The starting design is a 73-residue minibinder that rests its first and third helices against frataxin from Ordospora.

Target sequence: MKQETEGMVSKVLYHKLANNALEALSERLDDEFIDAEQDYKDGNLQVKIQDIGEYVFNKQPYTMQIWASSPVTGPRKFDINRDGWTDSRSGVSLQSYIDRELEQIKMKQKRTSNGQ

Starting binder: NEDEDEDSEEEREIRFVIRIMLEVLKEVFGDDLSDEDERKIIRYILKKAKERNLNPFEALLLFAEYIEKRLSQ

Co-folded model of the target and the binder:
């Protein structure tokens, strides 16, 4: 979806796609972290994960993006385009980003289990 | 006509595209679009996506352009 296209249908599509993405993130993080505290409203998904910190994912309709804040790796911005949701700088998919975040959390938990 | 693994992933992609199209159509038209016309639009887009080998997001971009034109008529 191009940033320069501002038709009414394009905005509706953005919202449906962004809502779908946030719902999927919510489900995935809930499955991975049974004790995480989640709050989702007004296009803002907050997930507090014990001993890790807080993820925030929010819709940015003016730029047609999803912004992510990771307590592990910091902020990212995702664009919607022909490849789906992709990091605006690296092109990494939202799915791959989350996969990598979960791997890093798992590595931290292993170090903590070993007495760190 | 496809391998089981390809059909399974393709089926998931098609269901995703259909769901998003349905949600957009309901938001844009509400009750003003008949169920029959809704299905016709969806089938048309899926046919074009298959003919042109479009990925799901390309199909949704085609869909959005199609509906925008319909609204301008």

The binder's first helix lays Phe16, Ile20, Glu23, Val24, Glu27 and Val28 along a target helix bearing Met8, Val9, Val12, Leu13, Lys16 and Leu17. From the binder's third helix, Leu60, Ile67 and Glu68 meet the same target helix, while the binder's Asn55, Phe57 and Glu58 reach a target loop around Arg82. All structures and outcomes here are computed rather than measured, with each effect judged by comparing predicted interfaces. Every mutant is made from the best binder so far, called the parent sequence.

## Mutant 1: Glu68→Pro

Problem: Might the Glu68→Pro mutant be expected to bind frataxin more poorly?

Solution: Yes, poorer binding is expected. Glu68 touches target Gly7 and Val9 and hydrogen-bonds to the latter's backbone. Proline gives these up for a contact with target Glu6. Its ring offers no hydrogen-bonding group and may also strain the binder's helix.

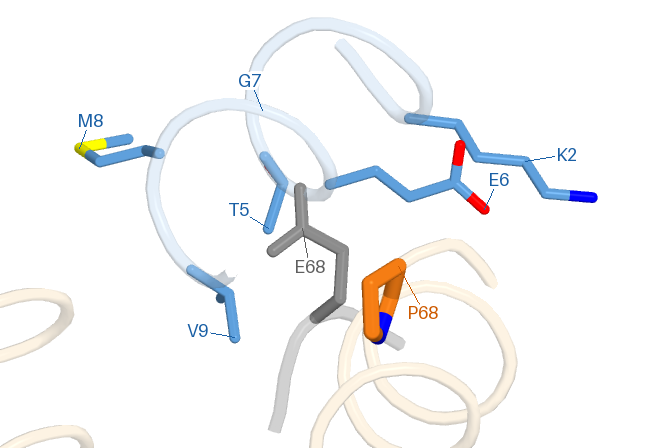
Glu68→Pro near target Glu6, Gly7 and Val9, with the old side chain gray, the new one orange and target residues blue. These views use one predicted model apiece and draw its polar contacts as dashes; the text follows the consensus of the predictions, so the two can differ.

## Mutant 2: Glu27→Pro

Problem: How does Glu27→Pro compare with the parent sequence?

Solution: It probably underperforms by a wide margin. Glu27 lies against target Val12 and forms a salt bridge with target Lys16, whereas the mutant cannot be placed reliably. Losing the charge and disrupting the first helix are both plausible causes.

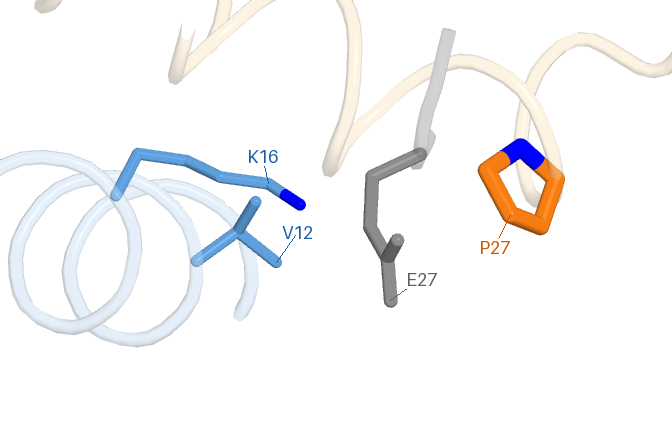
Glu27→Pro, laid onto the parent's pose beside target Val12 and Lys16.

## Mutant 3: Glu68→His

Problem: Is the Glu68→His mutant predicted to be a stronger binder?

Solution: No, it is predicted to be far weaker. No trustworthy pose emerges, so the new contacts are unknown. Histidine's stiff ring may be unable to reach the backbone of target Val9 as flexible glutamate does.

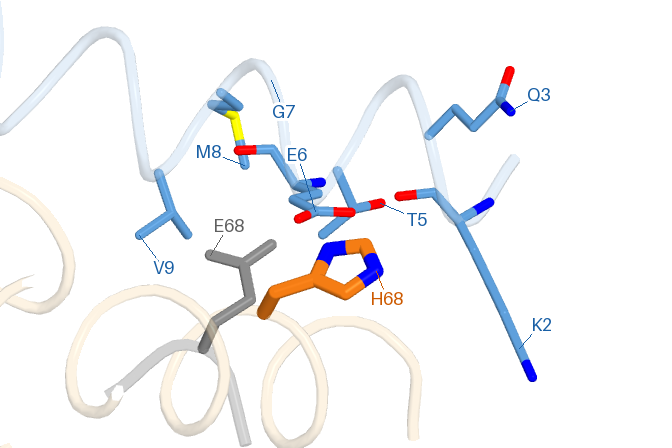
Glu68→His with target residues including Gly7, Met8 and Val9.

## Mutant 4: Val24→Glu

Problem: If the binder carried Val24→Glu, would its predicted binding get stronger?

Solution: No, it should weaken sharply. Val24 nestles among target Val12, Leu13 and Lys16, and with glutamate the binder's placement becomes uncertain. Burying a charge in this largely greasy spot likely costs more than the nearby lysine can repay.

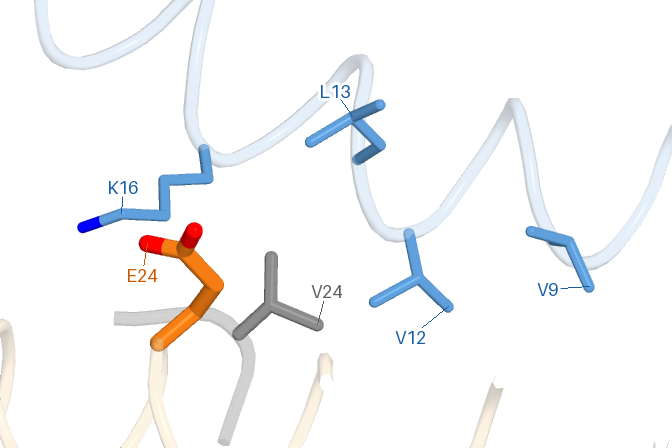
Val24→Glu among target Val9, Val12, Leu13 and Lys16.

## Mutant 5: Glu68→Gln

Problem: Should we expect poorer binding from Glu68→Gln?

Solution: No, predicted binding is similar, and the parent sequence stays. Glutamine keeps the hydrogen bond to the target backbone at Val9 and adds others at Thr5 and Met8, while binder Val24 loses target Lys16. Alongside proline and histidine, this suggests that flexible hydrogen bonding matters more here than charge.

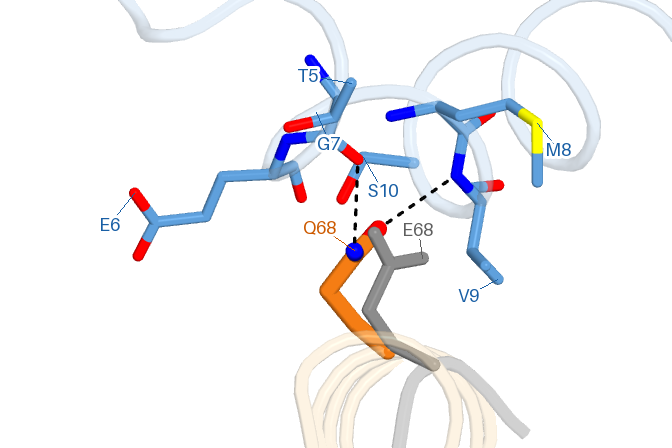
Glu68→Gln beside the target stretch from Thr5 to Ser10.

## Mutant 6: Glu58→Tyr

Problem: How does Glu58→Tyr fare against the parent sequence?

Solution: It probably does far worse. Both side chains touch target Arg82, but tyrosine lacks the negative charge that complements arginine, which may explain the drop. Binder Val24 and Glu27 also lose their packing against target Lys16, and new contacts elsewhere do not appear to compensate.

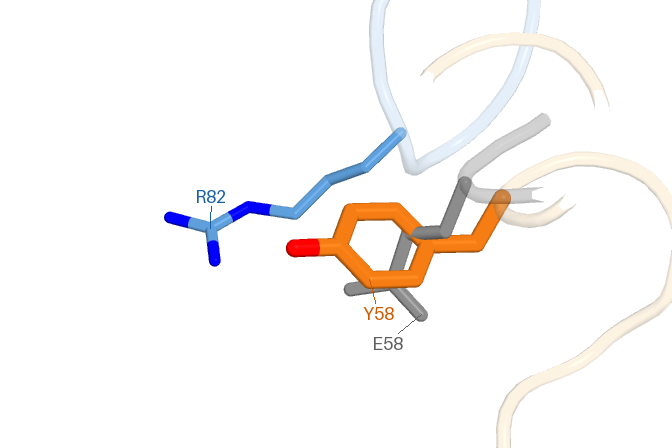
Glu58→Tyr next to target Arg82.

## Mutant 7: Leu60→Thr

Problem: Does Leu60→Thr make a stronger binder in the model?

Solution: No, the model makes it much weaker. Threonine still touches target Leu13, but being shorter and partly polar, it probably covers that hydrophobic side chain less well than leucine. Binder Val24 and Glu27 again stop packing against target Lys16.

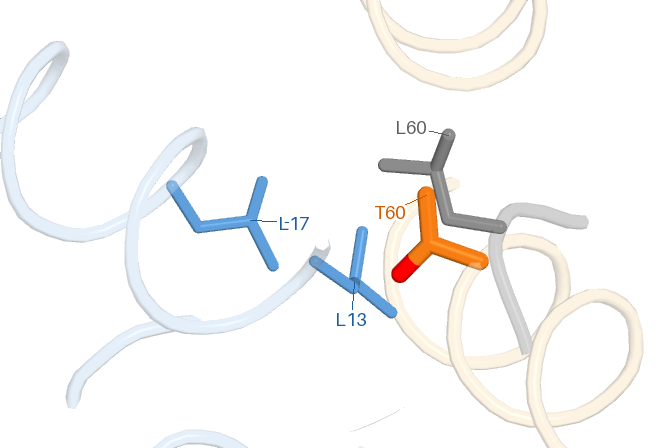
Leu60→Thr with target Leu13 and Leu17.

## Mutant 8: Glu27→Tyr

Problem: With Glu27→Tyr, would computed binding strengthen?

Solution: No, it is expected to weaken greatly, and the complex has no dependable arrangement. Tyrosine fits a helix better than proline, yet both fare badly here. That points to a loss they share, the salt bridge with target Lys16.

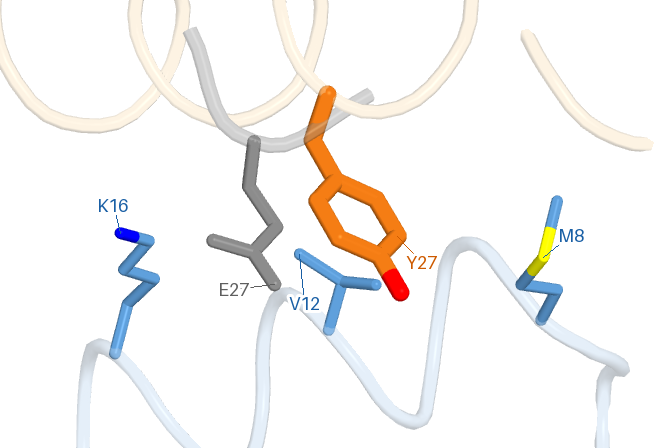
Glu27→Tyr near target Met8, Val12 and Lys16.

## Mutant 9: Asn55→Tyr

Problem: Might Asn55→Tyr be expected to loosen binding?

Solution: Yes, weaker binding is predicted. From a binder loop, Asn55 hydrogen-bonds to the backbone of target Arg82. Tyrosine merely leans on that residue, and binder Val28 loses target Met8 and Val12. The small amide seems better suited to reaching the backbone.

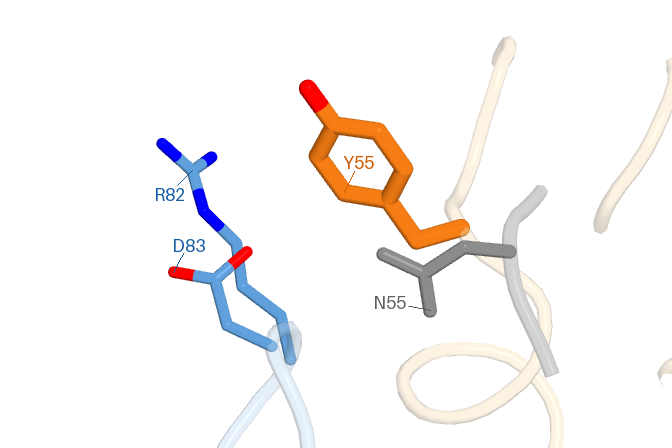
Asn55→Tyr beside target Arg82 and Asp83.

## Mutant 10: Phe16→Val

Problem: How does Phe16→Val affect the binder relative to its parent?

Solution: It probably falls far behind. Phe16 rests on target Leu17, whereas valine only grazes target Asn20. Binder Ile20 also loses target Leu17, so shortening this side chain may loosen the surrounding hydrophobic patch.

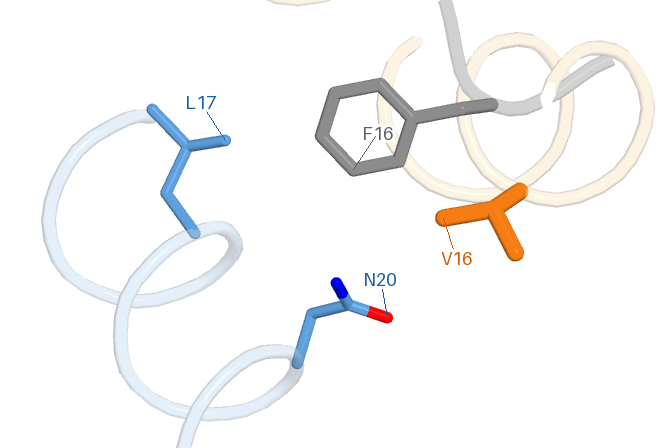
Phe16→Val with target Leu17 and Asn20.

## Mutant 11: Phe16→Tyr

Problem: Is Phe16→Tyr predicted to bind more strongly?

Solution: No, the prediction is much weaker binding. Tyrosine keeps the ring but only brushes target Leu17 and Asn20. Its added hydroxyl may be too polar or too bulky to let the ring settle against the leucine.

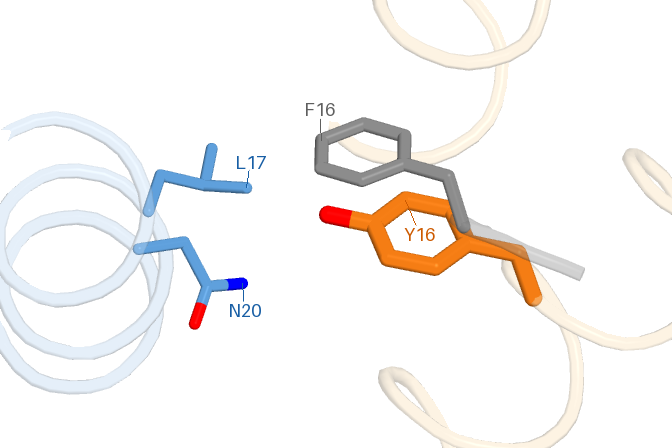
Phe16→Tyr beside target Leu17 and Asn20.

## Mutant 12: Phe16→Met

Problem: If the binder carried Phe16→Met, would modelled binding improve?

Solution: No, a steep decline is predicted. Methionine loses target Leu17 and makes only a glancing contact with target Asn20. With the valine and tyrosine results, this suggests that the site needs both phenylalanine's shape and its nonpolar character.

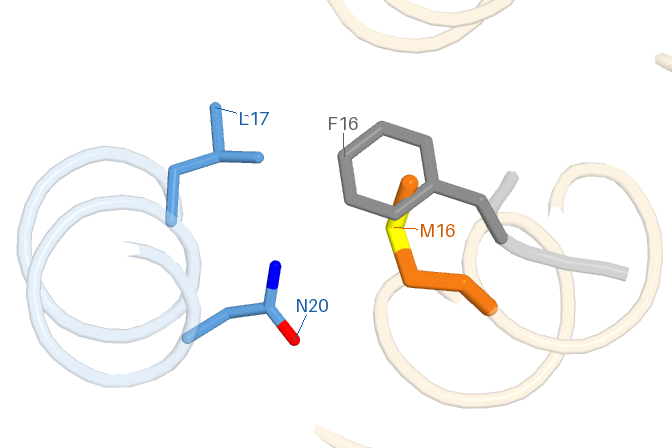
Phe16→Met near target Leu17 and Asn20.

## Mutant 13: Ile67→Leu

Problem: Might the Ile67→Leu mutant be expected to bind more poorly?

Solution: No, it is predicted to bind better, and it becomes the parent sequence. Both isomers contact target Val9, but now binder Leu61 reaches target Arg82 and binder Glu68 hydrogen-bonds to the backbone of target Ser10. Leucine branches farther from the backbone and favors helices, which may help the third helix seat itself.

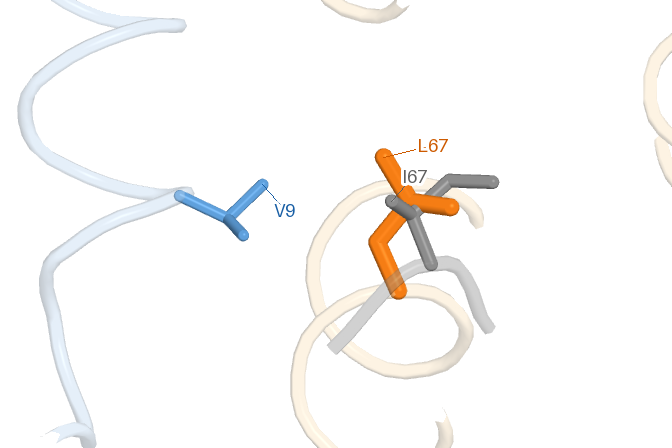
Ile67→Leu against target Val9.

## Mutant 14: Phe16→Tyr

Problem: With Leu67 in place, how does Phe16→Tyr compare with the parent sequence?

Solution: It probably underperforms badly. Phenylalanine now sits against target Leu17 and Asn20, which tyrosine scarcely reaches, and binder Ile20 loses target Lys16. The hydroxyl appears unwelcome in either background.

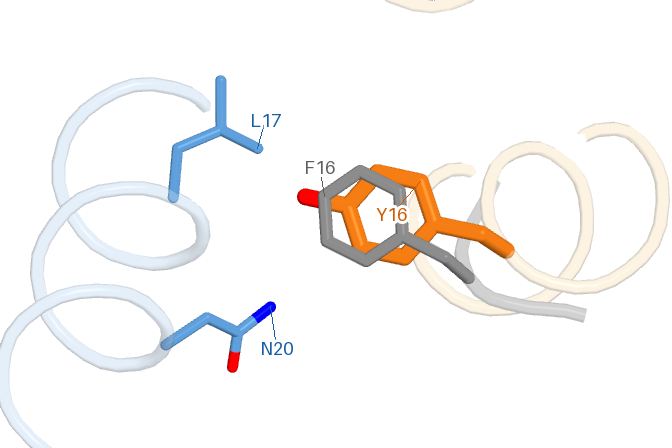
Phe16→Tyr with target Leu17 and Asn20.

## Mutant 15: Glu23→His

Problem: Is Glu23→His expected to give a stronger binder?

Solution: No, a far weaker one is expected. Glu23 lies against target Lys16, while the mutant has no reliable placement. Although the parent shows no salt bridge at this position, a negative charge near the lysine may still matter.

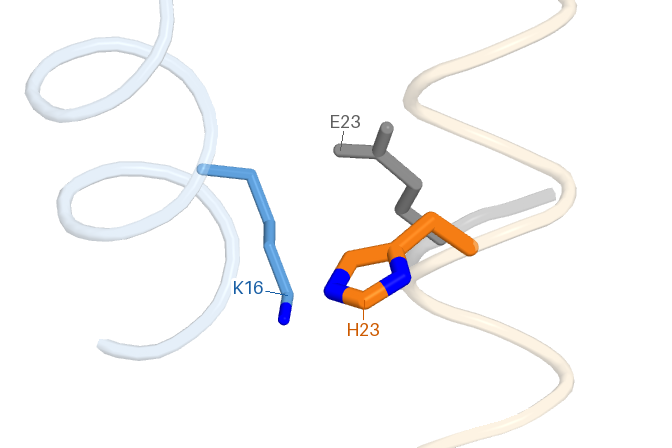
Glu23→His, laid onto the parent's pose beside target Lys16.

## Mutant 16: Leu60→Met

Problem: Would the Leu60→Met substitution strengthen predicted binding?

Solution: No, predicted binding weakens instead. Methionine keeps target Leu13 and adds target Leu17, but binder Leu61 loses target Arg82. The longer, more flexible chain may disturb its neighbor's fit.

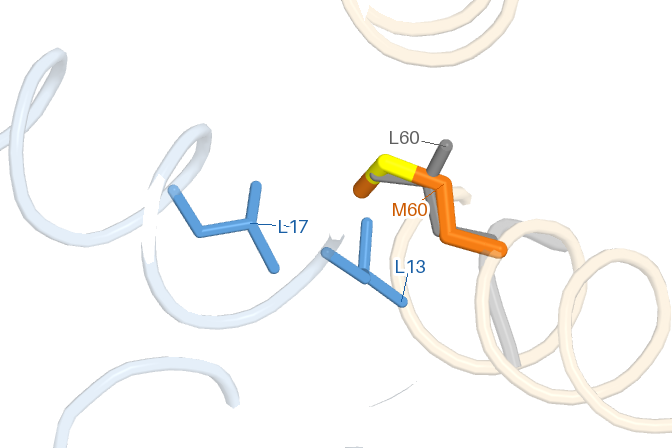
Leu60→Met beside target Leu13 and Leu17.

## Mutant 17: Leu60→Asp

Problem: Should we expect Leu60→Asp to bind more poorly?

Solution: Yes, far poorer binding is expected. Aspartate still meets target Leu13, setting a charge against a hydrophobic surface, and binder Leu61 again loses target Arg82. Both polar replacements at position 60 cost more than methionine, suggesting a need for nonpolar packing.

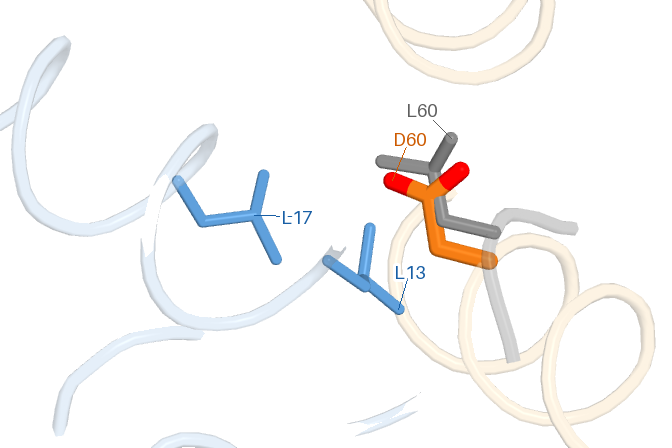
Leu60→Asp near target Leu13 and Leu17.

## Mutant 18: Leu61→Phe

Problem: How does Leu61→Phe measure up to the parent sequence?

Solution: It probably outperforms it, and the substitution is carried forward. Leu61 touches target Asn81 and Arg82. Phenylalanine keeps these and extends to target Leu13 and Ile80, so its broad ring plausibly fills a hydrophobic space between the target's helix and strand.

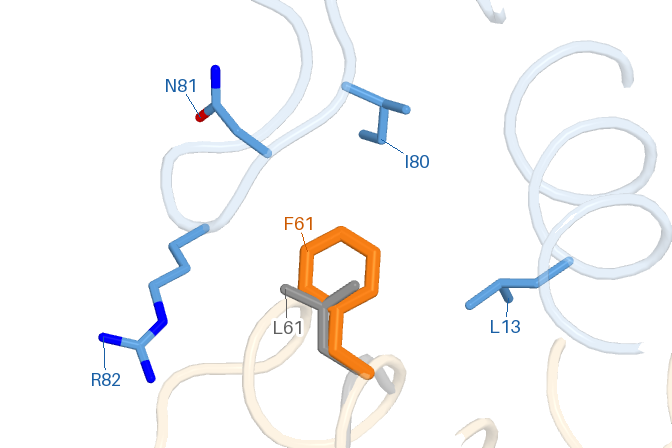
Leu61→Phe among target Leu13, Ile80, Asn81 and Arg82.

## Mutant 19: Leu67→Met

Problem: Is the Leu67→Met mutant predicted to be a stronger binder?

Solution: No, it is predicted to bind about as well, so leucine stays. Both side chains rest on target Val9. Both are also hydrophobic and lack isoleucine's branch next to the backbone, which may be what this position prefers.

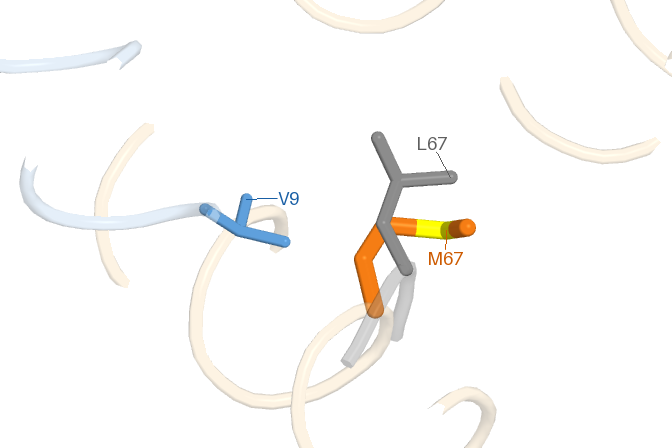
Leu67→Met against target Val9.

## What frataxin wants from a binder

The best design carries Ile67→Leu + Leu61→Phe. Its interface is confidently modelled, and it is predicted to bind far better than the starting design.

Final binder: NEDEDEDSEEEREIRFVIRIMLEVLKEVFGDDLSDEDERKIIRYILKKAKERNLNPFEALFLFAEYLEKRLSQ

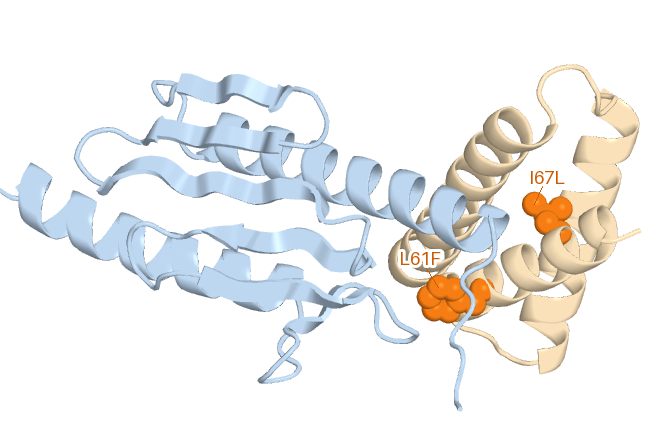
The whole final complex, with the target pale blue, the binder pale orange and the substituted side chains, Phe61 and Leu67, as orange spheres.

The predictions favor a closely fitted hydrophobic core. On the binder's first helix, that means Phe16 against target Leu17 and a nonpolar residue such as Val24 beside target Val12 and Leu13. On the third, it means Leu60 on target Leu13, Phe61 spanning target Leu13 and Ile80, and leucine or methionine at 67 against target Val9. Binder Ile20, Val28 and Phe57 also make contact but are untested.

Around that core, the predictions favor glutamates at binder positions 23 and 27 for target Lys16, and at 58, which forms a salt bridge with target Arg82 in the final design. Binder Asn55 and a glutamate or glutamine at 68 supply hydrogen bonds to the target's backbone.

They disfavor prolines at the helical positions tried, polar or charged groups in the core, and rings in place of the polar contacts. Even mild changes to binder Phe16 or Leu60 carry a predicted cost, and touching more of the target does not by itself make a better design.